User: The target is a DUF3168 domain-containing protein from Rhodospirillales, or possibly one domain of it.

Target sequence: MILLSPVIERLRGIKNAAGGKLAHLVEGSIAYAAATKAGAALGDGPNFYVLPLGDLPEPAKAEGGPQVVMSQFQVQVFQRLHGSVQGFTKEAELVDLENRILGSLLGWRPETWLGPLSLARAGLSDFKDQELWWGMAFQTRYLLQPKS

Starting minibinder: DENDTPEERFGKAFVRNLLRIALGDLVDALENGGYSEKEKEALVRGFAQFFKEEYFYAFKKAGLEEIVKKVARELMPNKEYMELFIEVLDEAD

Predicted complex (target, then binder):
Amino acid sequence: MILLSPVIERLRGIKNAAGGKLAHLVEGSIAYAAATKAGAALGDGPNFYVLPLGDLPEPAKAEGGPQVVMSQFQVQVFQRLHGSVQGFTKEAELVDLENRILGSLLGWRPETWLGPLSLARAGLSDFKDQELWWGMAFQTRYLLQPKS
Amino acid sequence: DENDTPEERFGKAFVRNLLRIALGDLVDALENGGYSEKEKEALVRGFAQFFKEEYFYAFKKAGLEEIVKKVARELMPNKEYMELFIEVLDEAD
Repeated sequence: MILLSPVIERLRGIKNAAGGKLAHLVEGSIAYAAATKAGAALGDGPNFYVLPLGDLPEPAKAEGGPQVVMSQFQVQVFQRLHGSVQGFTKEAELVDLENRILGSLLGWRPETWLGPLSLARAGLSDFKDQELWWGMAFQTRYLLQPKS
Repeated sequence: DENDTPEERFGKAFVRNLLRIALGDLVDALENGGYSEKEKEALVRGFAQFFKEEYFYAFKKAGLEEIVKKVARELMPNKEYMELFIEVLDEAD
């Protein structure tokens, strides 16, 4: 499993149009926060949650040969959206947010032994009670070498 | 439900959205990854064990065990793999 702290640090560095931080909060694991008090105390966001999705070994081409491992993580985004008379403005802001995250991560190598990040999945996940969840899964690859 | 605190609603939504993407990726790999049936079983078991250690223990402490299982039943179309996923989560370690 790869380290996600470089991803978190990179996302914390993204600027919005005003030159401030794009994200209100960027966190690596919410399991502990969900156990304590993550919810309504988090403000309106946008909050980015960088969540590991584990490693998926690809079938080895030859017995005893090297094996490619695909490593994935998601950037899950939470926003609380208050009412707006400018619905198309909210769409443009969401597209801008997504584009800034993509511009930061696509093609970037978090470590020298990793392949460049690519997007595996994206989409609007949930919208209820003025709370918007959406996310993007990113993937990279690394090589496992057998001892022999 | 209507009795949930804001924290409980957030936790349930978080679990739902985490699994929608995570299990979507797993299901896609199972259907389109070119794996044998033996390899598919290993992938489900491996992901379930990873999810158990990374998320499920903490979600269980937060009272979110049932929403994890409910969402897994909703999102995993292959019944045998869905049951294997839940079985691994329930195994004593």

What is the site like?

Reply: It spans a face of the target's strands and an adjoining helical stretch, met by two binder helices. All structures and binding outcomes here are model predictions, not measurements.

User: Is the Ala13Leu + Glu54Asn variant predicted to bind more strongly or more weakly than its parent, the starting design?

Reply: Far more weakly, with no reliable pose. In the parent, Ala13 rests against the target's Trp133 and Glu54 against its Pro52. Leucine adds bulk, while asparagine removes length and charge, and either could be responsible.

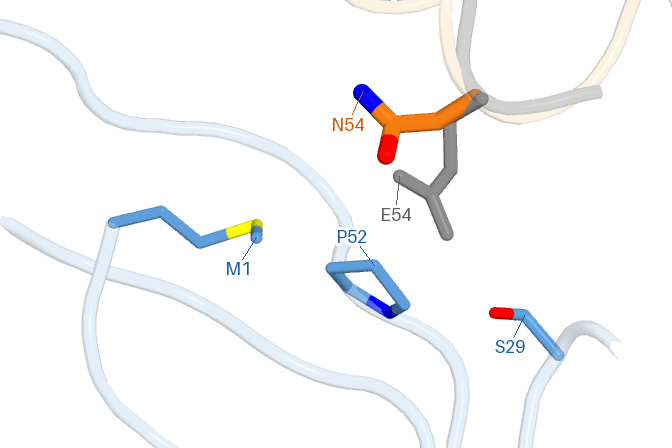
Glu54Asn, with the old side chain gray, the new one orange, and target Met1, Ser29 and Pro52 blue. The close-ups each come from a single predicted structure, whose polar contacts are dashed; only those that persist from model to model count as bonds in the text.

User: True or false: Phe10Ile strengthens predicted binding.

Reply: False; it gets much weaker, and the model cannot place the binder confidently. On the first helix, Phe10 nestles among the target's Ala38, Gly39, Leu42, Tyr49, Phe78 and Trp133. A smaller, branched side chain probably cannot replace a flat ring in this aromatic pocket.

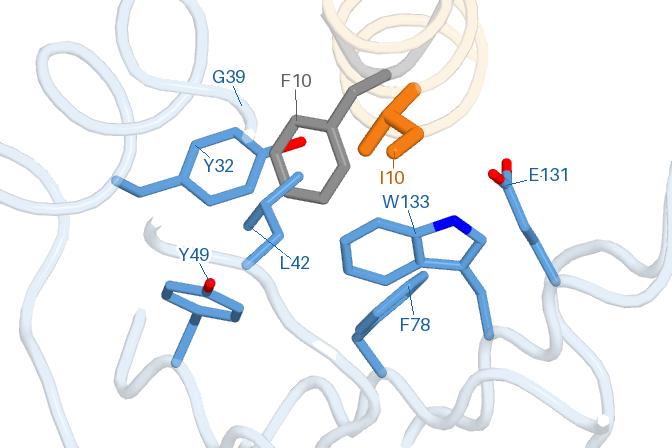
Phe10Ile near target Tyr49, Phe78 and Trp133.

User: Does Phe14Leu improve modelled binding, or is it a liability?

Reply: It's a severe liability, leaving no dependable pose. One helical turn beyond Phe10, Phe14 lies against the target's Ile30, Tyr49, Leu51 and Trp133. Leucine is still hydrophobic, so the ring's size and shape seem to matter.

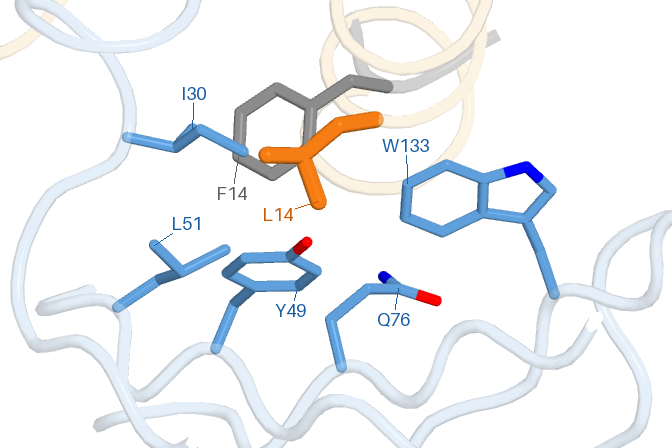
Phe14Leu, overlaid on the parent's pose, near target Ile30, Tyr49, Leu51 and Trp133.

User: What's the predicted effect of Glu54Asp, in brief?

Reply: Strongly negative. On the second helix, Glu54 leans on the target's Pro52, whereas aspartate only grazes Pro52 and Met1. The binder's Arg9 gains a salt bridge to target Asp129, but its Phe10 loses target Phe78. The charge is unchanged, which suggests that reach matters.

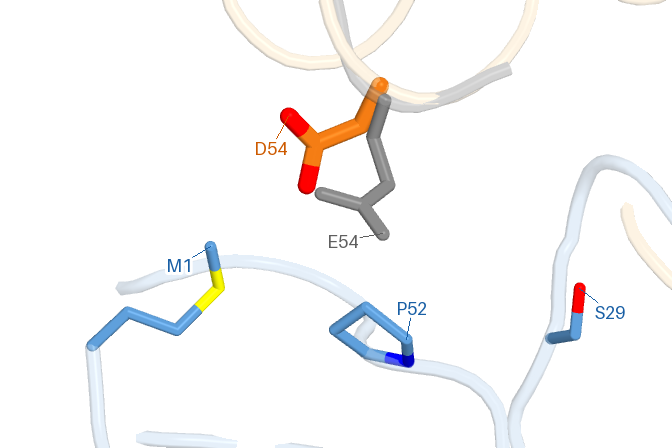
Glu54Asp beside target Met1, Ser29 and Pro52.

User: Should Phe14Gln + Ile21Glu bind more strongly or more weakly than the parent?

Reply: Far more weakly, by prediction, and its placement is uncertain. Phe14 gives up its ring, and Ile21, which sits against the target's Gln74 and Gly135, becomes charged. Burying polar groups is generally costly, though the two effects cannot be separated here.

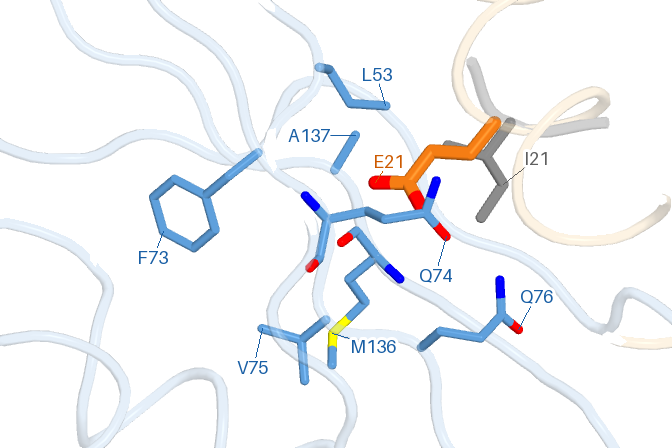
Ile21Glu, overlaid on the parent's pose, near target Leu53, Gln74 and Met136.

User: True or false: Phe50Leu improves computed binding.

Reply: False; it falls sharply, and no convincing pose emerges. From the second helix, Phe50 covers the target's Met1, Pro52, Leu53 and Gly54. A broad ring can lie flat over proline and exposed backbone, which leucine probably does less well.

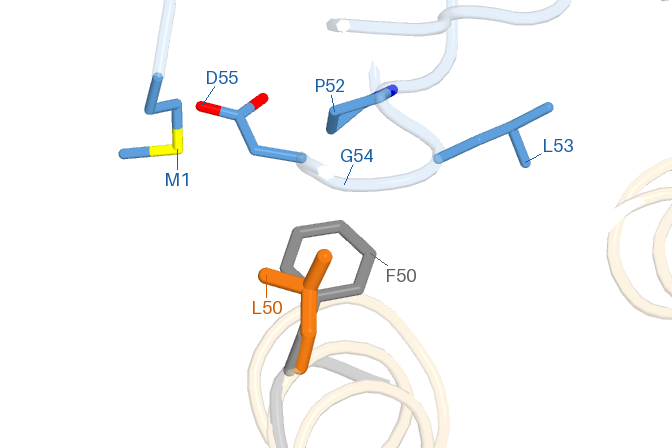
Phe50Leu near target Met1, Pro52, Leu53 and Gly54.

User: Is Ile21Val + Glu54Lys an improvement or a liability?

Reply: A major predicted liability, without a trustworthy pose. Valine shortens the side chain facing the target's Gln74 and Gly135, and lysine reverses the charge beside its Pro52. Even the conservative valine substitution cannot be cleared, since the two come together.

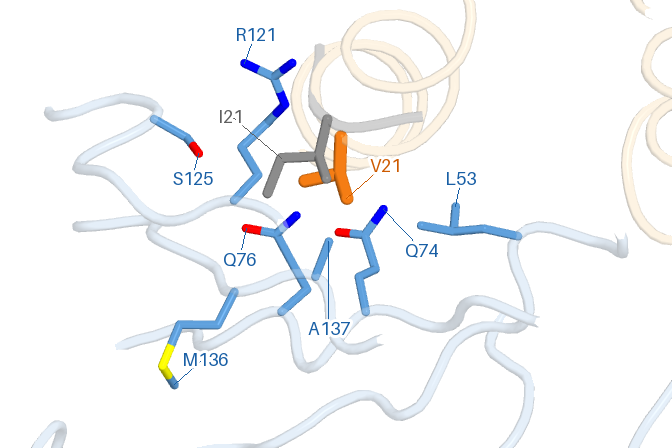
Ile21Val, overlaid on the parent's pose, near target Gln74, Met136 and Ala137.

User: How does Phe10Met affect predicted binding?

Reply: Very negatively, and the binder finds no settled position. Methionine is flexible and hydrophobic, but like isoleucine it offers no ring to the target's Tyr49, Phe78 and Trp133. Together, these variants suggest that the pocket favors an aromatic side chain.

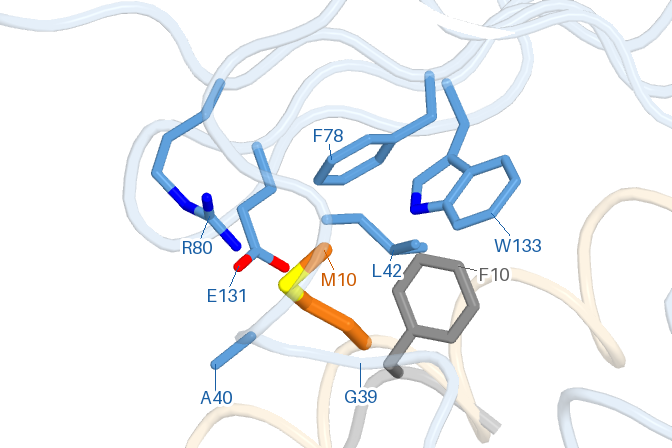
Phe10Met, overlaid on the parent's pose, near target Leu42, Phe78 and Trp133.

User: Is Ala22Phe expected to be a stronger or weaker binder than the parent?

Reply: Weaker. Ala22 only brushes the target's Leu53 and Gln74. Phenylalanine packs against Leu53, and the binder's Ile21 now does too. However, Phe10 loses target Gly39, and Gly24 loses its backbone hydrogen bond to target Arg121. The added bulk may shift the first helix.

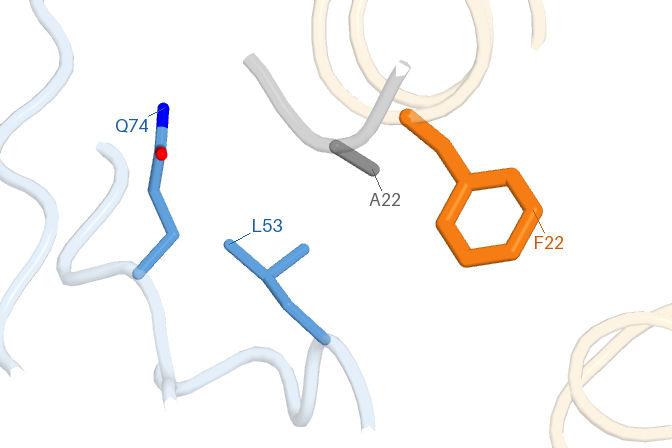
Ala22Phe beside target Leu53 and Gln74.

User: True or false: Glu7Thr + Ala22Trp strengthens modelled binding.

Reply: False; it becomes much weaker, with the pose unresolved. In the parent, Glu7 just skims the target's Lys37 and Gly39, and Ala22 its Leu53 and Gln74. Crowding by tryptophan would fit the phenylalanine result, but threonine may also contribute.

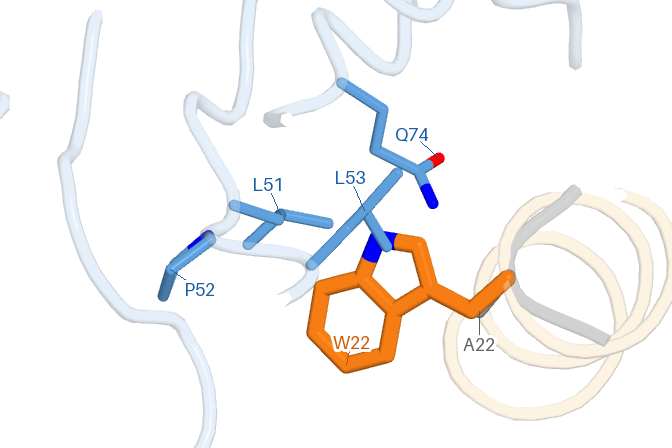
Ala22Trp, overlaid on the parent's pose, near target Leu51, Pro52, Leu53 and Gln74.

User: Does Glu54Arg help predicted binding or hurt it?

Reply: It hurts greatly. Arginine keeps the contact with target Pro52, while the binder's Arg9 gains a salt bridge to target Asp129 and its Phe14 a backbone hydrogen bond to target Gln76. But Phe10 loses its packing on target Tyr49, and Tyr55 its packing on Pro52. Since aspartate also fares badly, this position seems to need both glutamate's length and its acidic tip.

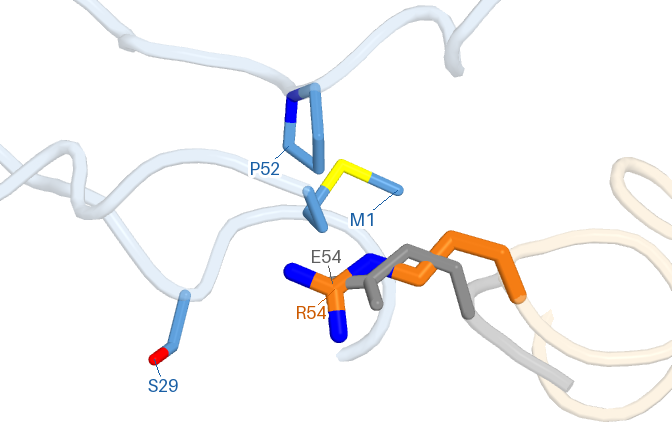
Glu54Arg beside target Met1, Ser29 and Pro52.

User: What's the computed effect of Phe10Glu + Phe50Asn?

Reply: Heavily negative, with no credible pose. Polar groups replace the rings in the target's aromatic pocket and over its Pro52 to Gly54 stretch. Neither position tolerates the milder substitutions tried, so both plausibly contribute.

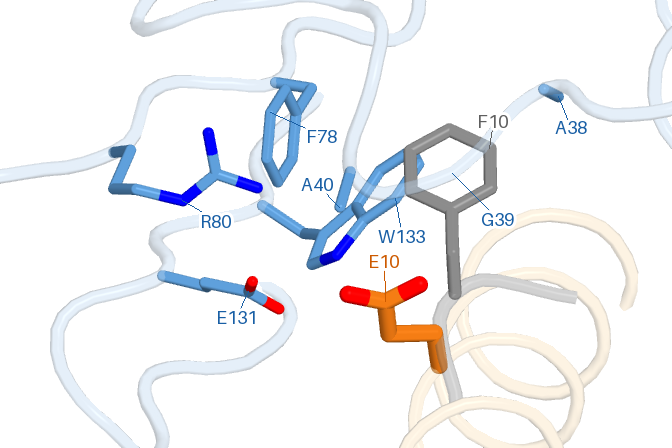
Phe10Glu, overlaid on the parent's pose, near target Gly39, Phe78 and Trp133.

User: Is Phe47Lys predicted to bind more strongly or more weakly than the parent?

Reply: More strongly, so this variant becomes the parent. On the second helix, Phe47 hardly reaches the target's Leu53. Lysine hydrogen-bonds to that residue's backbone and lies against target Leu56, while the binder's Ala58 gains contact with target Tyr32. Lysine probably suits this strand because its amine can reach a backbone carbonyl while its carbon chain packs against leucine.

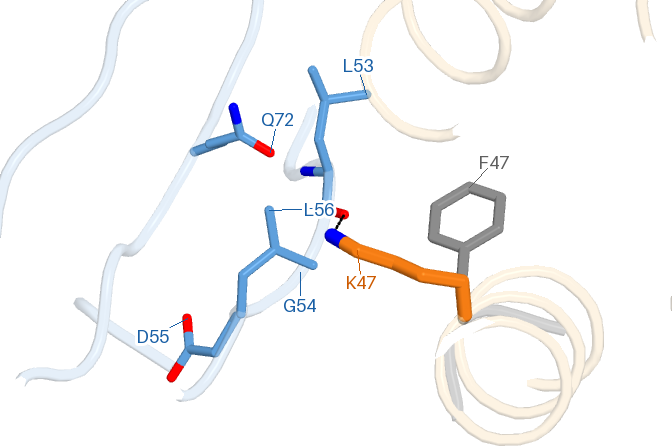
Phe47Lys near target Leu53, Asp55 and Leu56.

User: True or false: adding Arg16Tyr + Glu54Leu strengthens predicted binding.

Reply: False; it gets weaker, so the parent keeps Phe47Lys alone. Position 16 has only marginal contact with target Asp126 either way. In this parent, Glu54 hydrogen-bonds to target Ser29 and has a backbone hydrogen bond with target Tyr32. Leucine loses both, keeping only Pro52, and the binder's Leu43 loses target Leu56. That points toward position 54, though the pair does not isolate it.

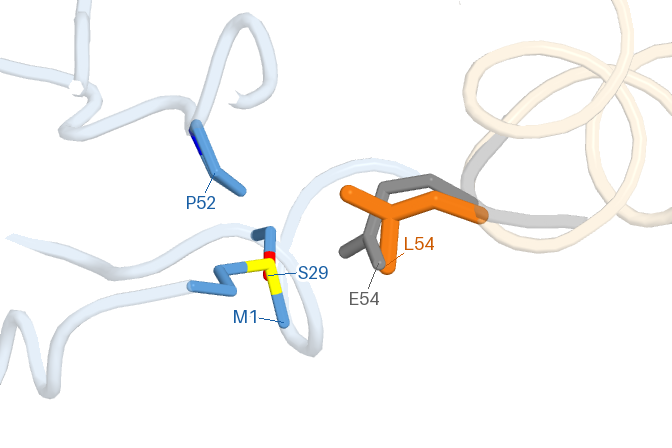
Glu54Leu beside target Met1, Ser29 and Pro52.

User: Does Asp1Ser + Asp25Leu improve modelled binding, or is it a liability?

Reply: It improves it, and both substitutions are carried forward. Position 1, in a loop, makes no lasting target contact before or after. Asp25 packs against the target's Arg121 and forms a salt bridge with it. Leucine gives up the bridge but packs against both Arg121 and neighboring Ala120, and the binder's Glu39 gains a hydrogen bond to the backbone of target Ala60. Nonpolar packing may be worth more here than the charge pair, but serine's share is untested.

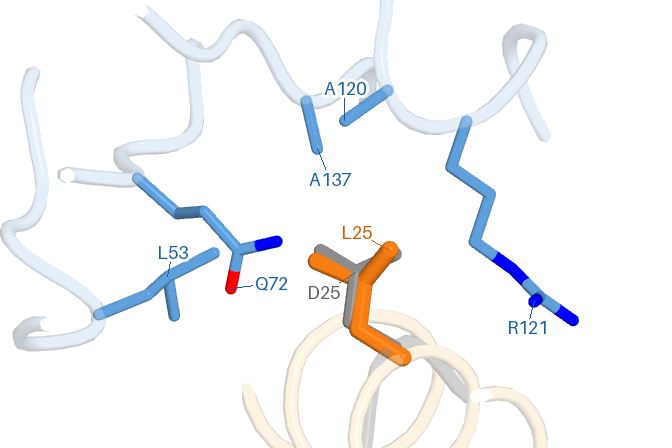
Asp25Leu near target Ala120 and Arg121.

User: Which design comes out best overall?

Reply: The one carrying Asp1Ser + Asp25Leu + Phe47Lys. It is predicted to bind far better than the starting design, and its interface is modelled with confidence.

Final sequence: SENDTPEERFGKAFVRNLLRIALGLLVDALENGGYSEKEKEALVRGKAQFFKEEYFYAFKKAGLEEIVKKVARELMPNKEYMELFIEVLDEAD

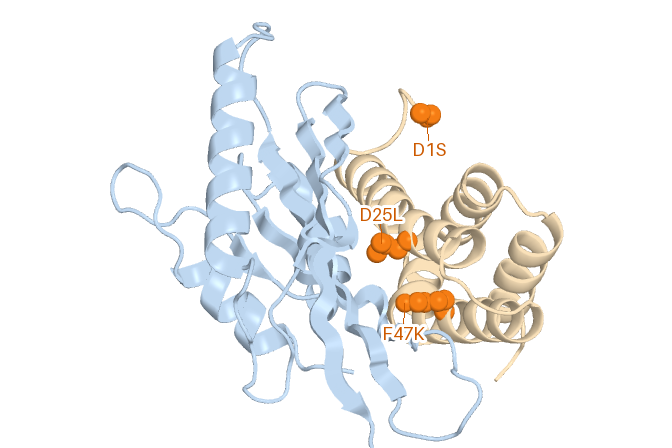
The final complex, with the target pale blue, the binder pale orange and the substituted side chains as orange spheres.

User: What does this target want from a binder?

Reply: The predictions favor aromatic rings at binder positions 10 and 14, against the target's Tyr49 and Trp133, and at 50, over its Pro52 to Gly54. They favor glutamate at 54, reaching target Ser29 and Pro52, and lysine at 47, meeting the target's backbone and Leu56. Leucine at 25, against target Ala120 and Arg121, also looks useful, though it is only tested in a pair. Ala13 and Ile21 contact the target too and seem worth keeping, again on paired evidence alone.

The predictions argue against replacing those three rings, even with other hydrophobic side chains, against shortening or reversing the charge of Glu54, and against bulk at 22. A new contact offers little if it unsettles the aromatic packing that appears to carry this interface.